# Side-chain swaps in a minibinder for acyloxyacyl hydrolase

Target, a Planctomycetota acyloxyacyl hydrolase (possibly one domain): MIDALALMLASDVGSDPVPTPKDLEAVAAVQYGAEGSSAFTILVGGGSDLDGADYAQGIAEYSWFVAEGLGLGLYASGIGVWQPIEDAAGGGVGIDIRWHFLREETWSVYGELGCGVQFTTNEVPANTSDTNFAPWAGIGVRQQLDAGTSLMLGVQWFHQSNARTDEQNPGRDSIGAYVGLSWSL

Starting binder: SIKDFVMAFLHFYKAEVKDIYLDKIKHAGEDEKKELEEALKDFLEGMNGFMDYVEKKLDKVEQ

Computed backbone of the complex, before any changes:
């Protein structure tokens, strides 16, 4: 009894669960967004034009931090659109820039912008085009969950307009939100 | 270079969003038009500032 208790107490003392300055320094050395690092991110979300059209979207993104806190991403997307006349579904590819303008050891606030090309089964907006540019911009937060995984939450403006016309068209503007995970590579 | 690629994309994005604003302005009523023109001006100023910041940041990386 006493020898087992003494061993358990000695193990607790010898195994310090409380972070030390060295432990905090080690965590800081693997900061999300470090120049030269990469990440893989999955985002799911959706939104509305607040005028009868809604969307849901999934994104898979590979990104490089080309400078501290400044990410360059390439992404593939899948989208569903619920709109008047006929719904649509499709996918696309794009490029984004994500700037973590406030970075702490375990969380950050970022701004982002990107643009992709989308191909859908039916026209989006309805009676316009099934091939669209999809520029977007957003603001979000990242919370580290463990040494290599972060939670991403954001809000975005999302636009869809004709990619193939010499003619301008107004397209569709939506406001949306997303949640996701980002894995440090 | 990676700086050249990033800056080219930012120029493209600025042009795309500018075109969105210009199309909205073309179809807007008088009061809405003035509001949109001010928003476009603000966007271009902010975007140009961000692009200048990014370019300088990437220049430091290349040193």
């Amino acid at each position: 009894m006493i020898d087992a208790l003494a061993l358990m107490l000695a193990s607790d003392v010898g195994s310090d669960p409380v972070p030390t300055p060295k432990d905090l320094e080690a965590v800081a050395a693997v900061q999300y967004g470090a120049e030269g690092s990469s990440a893989f991110t999955i985002l799911v979300g959706g939104g509305s034009d607040l005028d009868g059209a809604d969307y849901a979207q999934g994104i898979a993104e590979y990104s490089w931090f080309v400078a501290e806190g400044l990410g360059l991403g390439l992404y593939a997307s899948g989208i569903g659109v619920w709109q008047p006349i006929e719904d649509a579904a499709g996918g696309g590819v794009g490029i984004d820039i994500r700037w973590h303008f406030l970075r702490e050891e375990t969380w950050s606030v970022y701004g982002e912008l990107g643009c992709g090309v989308q191909f859908t089964t039916n026209e989006v907006p309805a009676n316009t085009s099934d091939t669209n540019f999809a520029p977007w911009a957003g603001i979000g937060v990242r919370q580290q969950l463990d040494a290599g995984t972060s939670l991403m939450l954001g809000v975005q403006w999302f636009h869809q307009s004709n990619a193939r016309t010499d003619e301008q068209n107004p397209g569709r503007d939506s406001i949306g939100a997303y949640v996701g995970l980002s894995w440090s590579l | 270079s990676i700086k050249d690629f990033v800056m080219a994309f930012l120029h493209f994005y600025k042009a795309e969003v500018k075109d969105i604003y210009l199309d909205k302005i073309k179809h807007a009523g008088e009061d809405e038009k003035k509001e949109l023109e001010e928003a476009l001006k603000d966007f271009l100023e902010g975007m140009n500032g961000f692009m200048d910041y990014v370019e300088k940041k990437l220049d430091k990386v290349e040193q």

The site is a largely nonpolar surface of target strands, including Leu72, Ile95, Ile97, Leu113, Phe133 and Trp157. The 63-residue binder lays two helices across it. All structures and outcomes here are computed, and none has been measured. Each candidate makes one or two swaps in the running best, initially the starting binder, and is compared with it.

## Isoleucine 2 to lysine, tyrosine 13 to isoleucine

What do these two swaps in the first helix do?

Result: Predicted affinity falls sharply. Originally, Ile2 rests on target Val66, while Tyr13 lies against target Leu113 and Gly114 and hydrogen-bonds to the Trp136 backbone. The candidate has no reliable placement. Adding charge at a nonpolar contact or losing the hydrogen bond could be responsible.

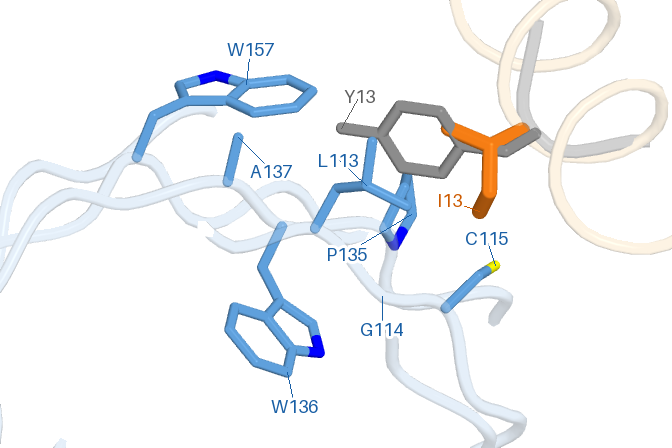
Tyrosine 13 to isoleucine, overlaid on the earlier pose, with the old side chain gray, the new one orange and target residues, including Leu113 and Trp136, blue. In every panel, a dashed line is a polar contact in that particular model; the discussion ignores those that don't recur across predictions.

## Lysine 57 to leucine

How does leucine fare here in the second helix?

Result: Predicted binding is about unchanged, so the swap is left out. Lys57 touches target Ala67 and Leu70 and hydrogen-bonds to the Glu68 backbone. Leucine keeps only Ala67, suggesting that the other contacts are dispensable.

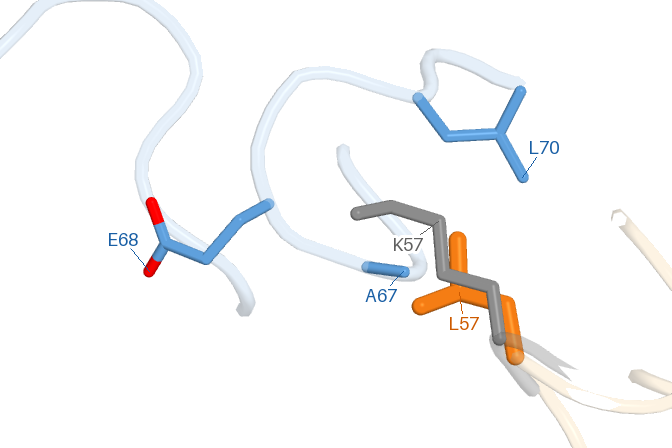
Lysine 57 to leucine, beside target Ala67, Glu68 and Leu70.

## Lysine 26 to glutamate

What follows from reversing this charge in the first helix?

Result: The swap is predicted to improve binding and joins the running best. Neither side chain touches the target consistently, so contacts do not explain the gain.

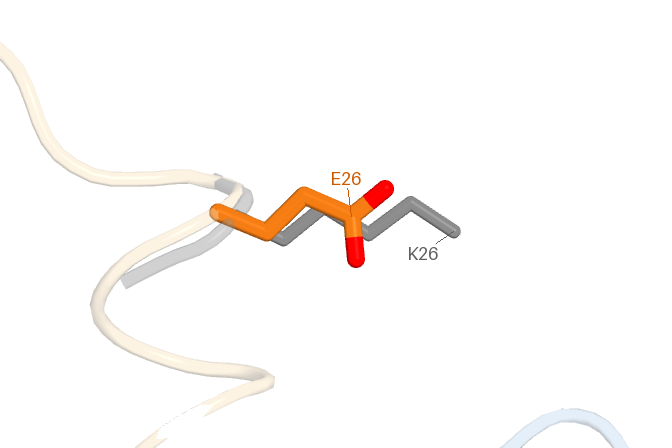
Lysine 26 to glutamate, with no target residue near enough to draw.

## Phenylalanine 5 to glutamate

How does an acid compare with this ring?

Result: The swap is expected to hurt binding badly. Phe5 sits against target Leu72 and Ile95, whereas the candidate's position is uncertain. Those hydrocarbon side chains probably cannot compensate a carboxylate for the water it would shed.

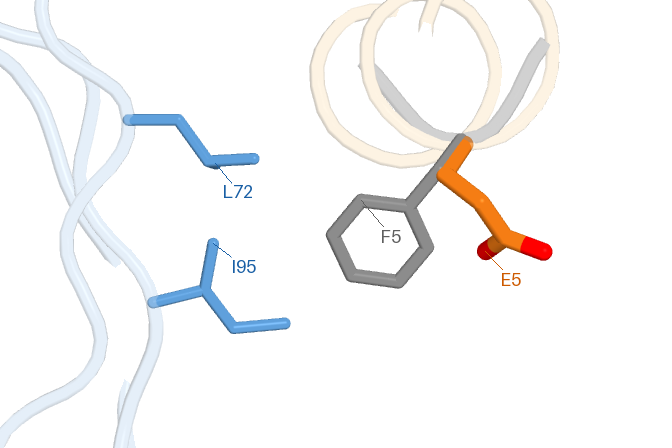
Phenylalanine 5 to glutamate, overlaid on the earlier pose by target Leu72 and Ile95.

## Tyrosine 13 to leucine

What does leucine alone do at position 13?

Result: It is predicted to impair binding severely, and no dependable pose emerges. Tyr13 fits against target Leu113, Gly114 and Trp136. Like isoleucine, leucine lacks both the flat ring and the hydroxyl that can bond to the Trp136 backbone, and either may matter.

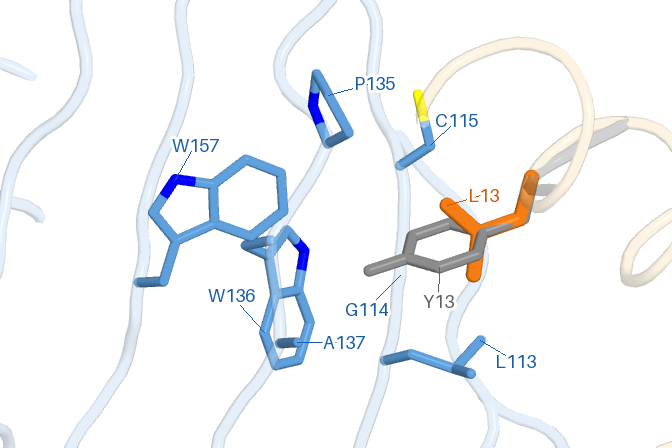
Tyrosine 13 to leucine, overlaid on the earlier pose near target Leu113, Gly114 and Trp136.

## Phenylalanine 5 to leucine, valine 6 to leucine

What happens when both neighbors become leucine?

Result: Predicted affinity drops steeply, with no trustworthy pose. In the running best, both touch target Leu72, with Phe5 also reaching Ile95 and Val6 reaching Ile97. Both remain nonpolar, so shape probably matters, though neither swap can be singled out.

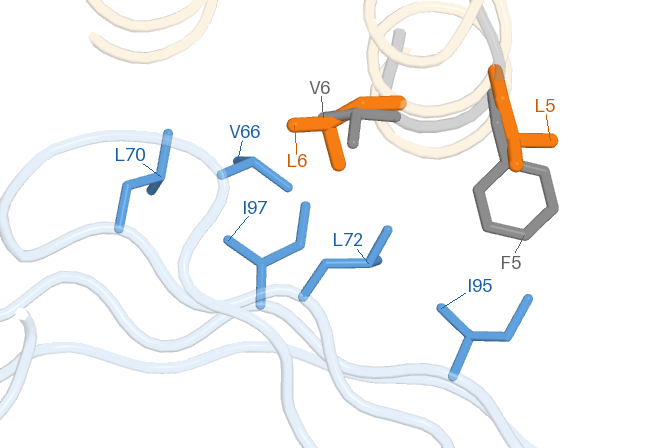
Phenylalanine 5 and valine 6 to leucine, near target Leu72, Ile95 and Ile97.

## Glutamate 16 to lysine

How does a positive charge fare at this spot in the first helix?

Result: Expected binding stays roughly level, and Glu16 remains. Glutamate lies against target Phe133, but the candidate adopts a different pose, with Lys16 against target Trp82. The tie therefore says little about lysine at the original site.

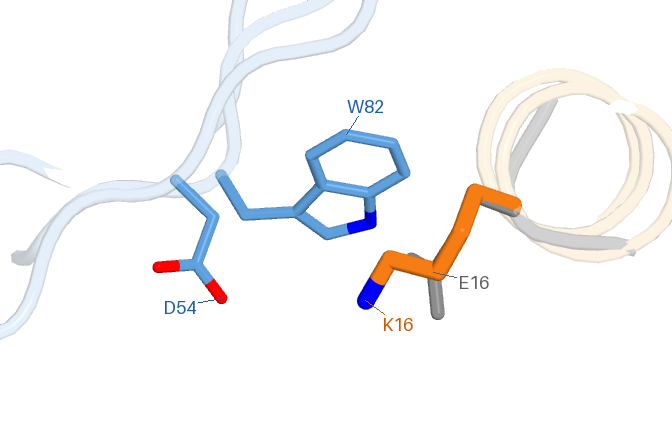
Glutamate 16 to lysine near target Asp54 and Trp82, with the old binder overlaid on the new pose.

## Phenylalanine 9 to tyrosine

What difference does one hydroxyl make?

Result: Predicted binding is much weaker. Phe9 nestles among target Ile95, Ile97, Gly114 and Cys115, while the candidate cannot be placed with confidence. Glycine's missing side chain likely leaves room for a ring, but an added hydroxyl may be crowded or lack a partner.

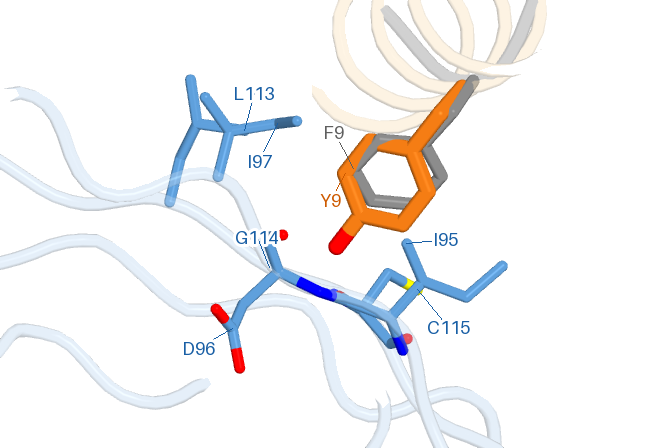
Phenylalanine 9 to tyrosine, overlaid on the earlier pose by target Ile95, Ile97, Gly114 and Cys115.

## Phenylalanine 9 to glutamine, phenylalanine 50 to tyrosine

What comes of one swap in each helix?

Result: The pair is expected to hurt binding greatly, and the pose becomes unreliable. Before the swaps, Phe9 fills its patch by target Gly114, and Phe50 meets target Ile97 and Trp99. Both replacements bring polar groups to nonpolar contacts, so either could contribute.

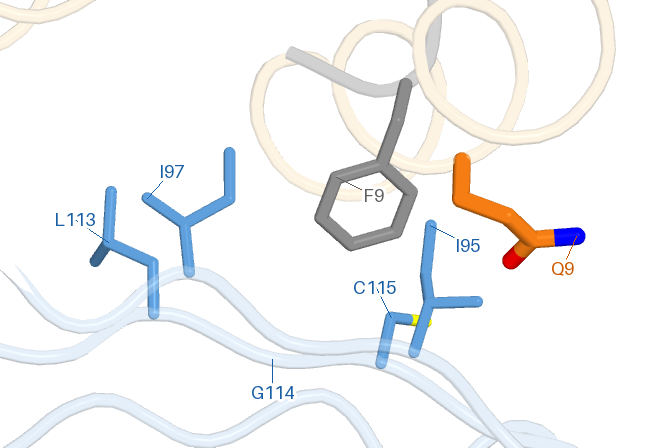
Phenylalanine 9 to glutamine, among target Ile95, Ile97, Gly114 and Cys115.

## Valine 17 to leucine

What does an extra carbon do here in the first helix?

Result: Predicted affinity plunges. Val17 rests against target Trp157, and with leucine the binder finds no convincing placement. The space beside that ring may be too tight for a longer side chain.

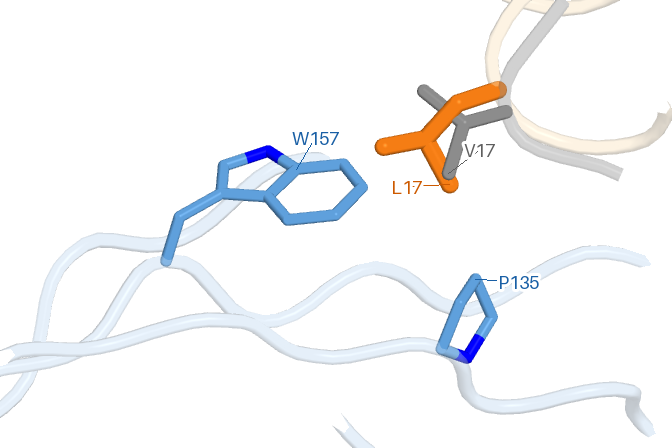
Valine 17 to leucine, beside target Pro135 and Trp157.

## Valine 17 to methionine, lysine 57 to proline

How does the binder respond to this pairing?

Result: The swaps are predicted to impair binding heavily, leaving the pose in doubt. Val17 normally meets target Trp157, and Lys57 meets target Ala67, Glu68 and Leu70. Methionine may be too long, as leucine seems to be, while proline can disrupt a helix. Their effects cannot be separated.

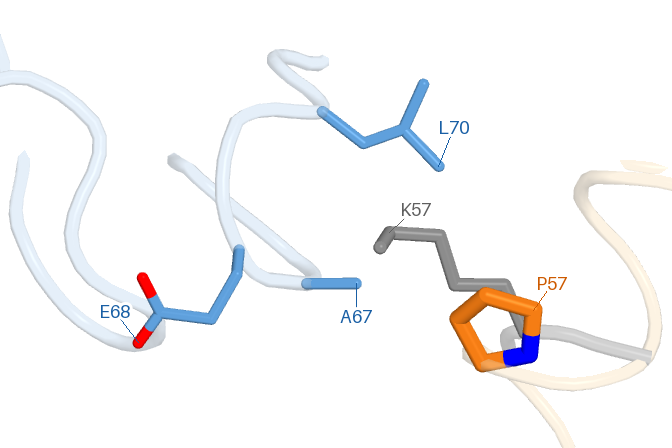
Lysine 57 to proline, beside target Ala67, Glu68 and Leu70.

## Glutamate 16 to methionine

How does an uncharged chain fare at position 16?

Result: Predicted affinity rises, and this candidate becomes the running best. Glu16 touches only target Phe133, whereas Met16 also reaches Cys115 and Pro135. Its flexible, nonpolar chain plausibly covers this patch better than either charged residue tried.

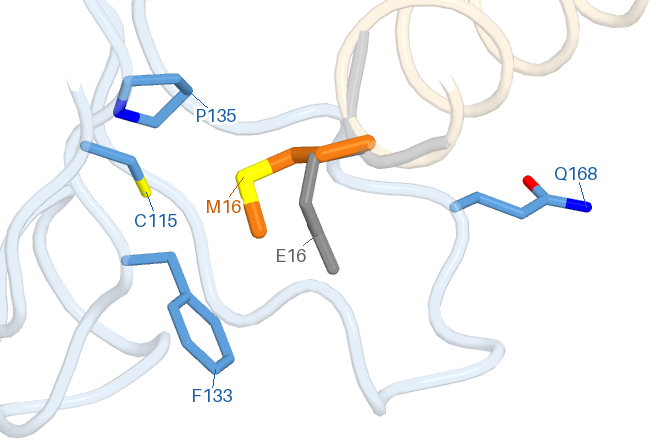
Glutamate 16 to methionine, near target Cys115, Phe133 and Pro135.

## Lysine 41 to glutamate

What follows from reversing this charge in the second helix?

Result: Predicted binding hardly moves, so Lys41 stays. Neither residue makes lasting contact with the target, and added negative charge does not appear to be a general remedy.

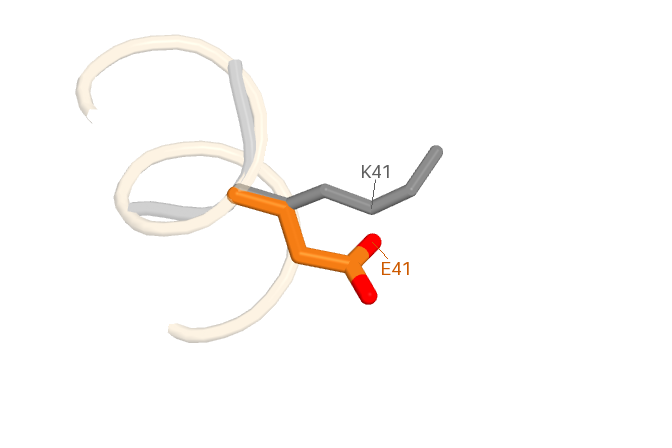
Lysine 41 to glutamate, with no target residue within drawing range.

## Phenylalanine 9 to serine

How does a small side chain do at position 9?

Result: A large loss of affinity is predicted, with no credible pose. Serine is probably too short and polar to cover target Ile95, Ile97, Gly114 and Cys115 as Phe9 does. Every replacement tried here adds polarity and is expected to hurt.

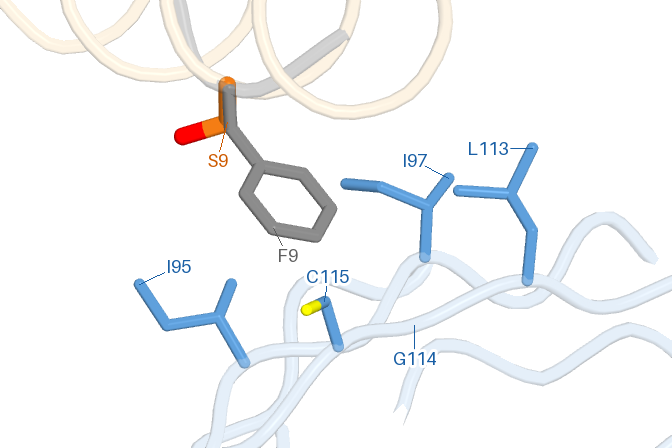
Phenylalanine 9 to serine, overlaid on the earlier pose by target Ile95, Ile97, Gly114 and Cys115.

## Methionine 47 to leucine

What does a branched chain do here in the second helix?

Result: The swap is expected to hurt binding and is dropped. Met47 lies against target Leu113, which leucine only grazes. Binder Ile20 also loses target Trp157, and binder Lys57 loses target Leu70. Methionine's reach may help seat both helices.

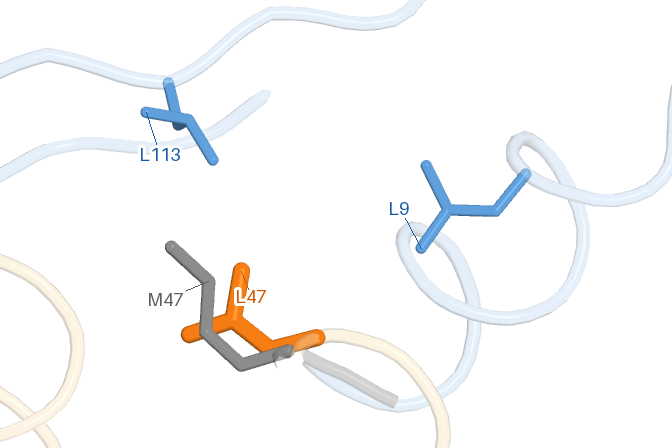
Methionine 47 to leucine, near target Leu9 and Leu113.

## Lysine 57 to leucine, lysine 60 to glutamate

What happens when both lysines in this stretch are replaced?

Result: The pair is predicted to improve binding and is carried forward. Leu57 keeps target Ala67, gives up Leu70 and the Glu68 hydrogen bond, and gains nonpolar contact with Trp99. Position 60 has no persistent target contact before or after. Leucine alone was neutral in an earlier design and Glu60 is never tried alone, so the credit remains unassigned.

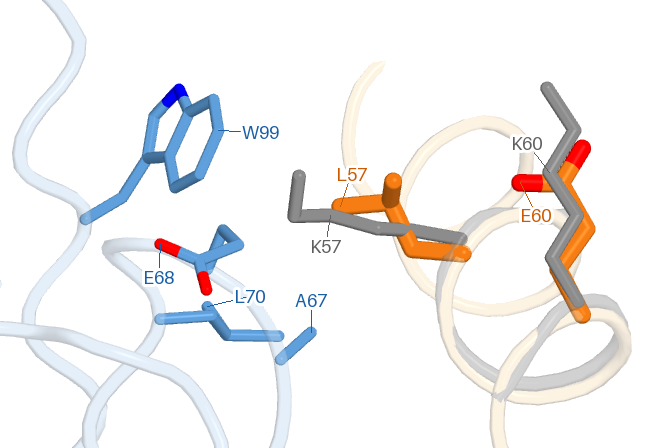
Lysine 57 to leucine and lysine 60 to glutamate, with target Ala67, Glu68, Leu70 and Trp99.

## The overall best

The best design carries Met16, Glu26, Leu57 and Glu60. Its interface is modeled with confidence, and its predicted binding is far better than the starting binder's.

Final binder: SIKDFVMAFLHFYKAMVKDIYLDKIEHAGEDEKKELEEALKDFLEGMNGFMDYVEKLLDEVEQ

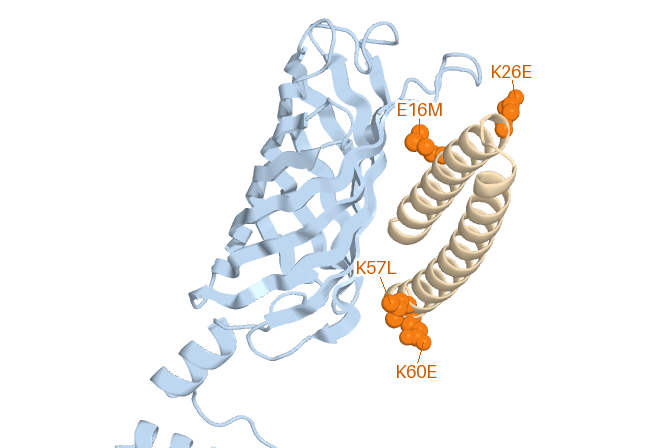
The final complex, with the target pale blue, the binder pale orange and changed side chains as orange spheres.

## What this target wants from a binder

The predictions favor closely fitted nonpolar side chains along the first helix: Phe5 over target Leu72 and Ile95, Phe9 by target Gly114, compact Val17 against target Trp157, and flexible Met16 across target Cys115, Phe133 and Pro135. Tyr13 supplies both a ring and a hydrogen bond to the target backbone.

On the second helix, they favor long Met47 against target Leu113. Binder Phe50 and Leu57 meet target Trp99, though their individual value is unresolved. Glu26 is favored for unclear reasons, despite ending up near the like charge of target Glu167, and Glu60 is supported only alongside Leu57.

The predictions argue against charge at binder position 5, polar groups at 9, aliphatic replacements at 13 and longer chains at 17. Even swaps that stay nonpolar can be costly, so shape appears to matter alongside chemistry.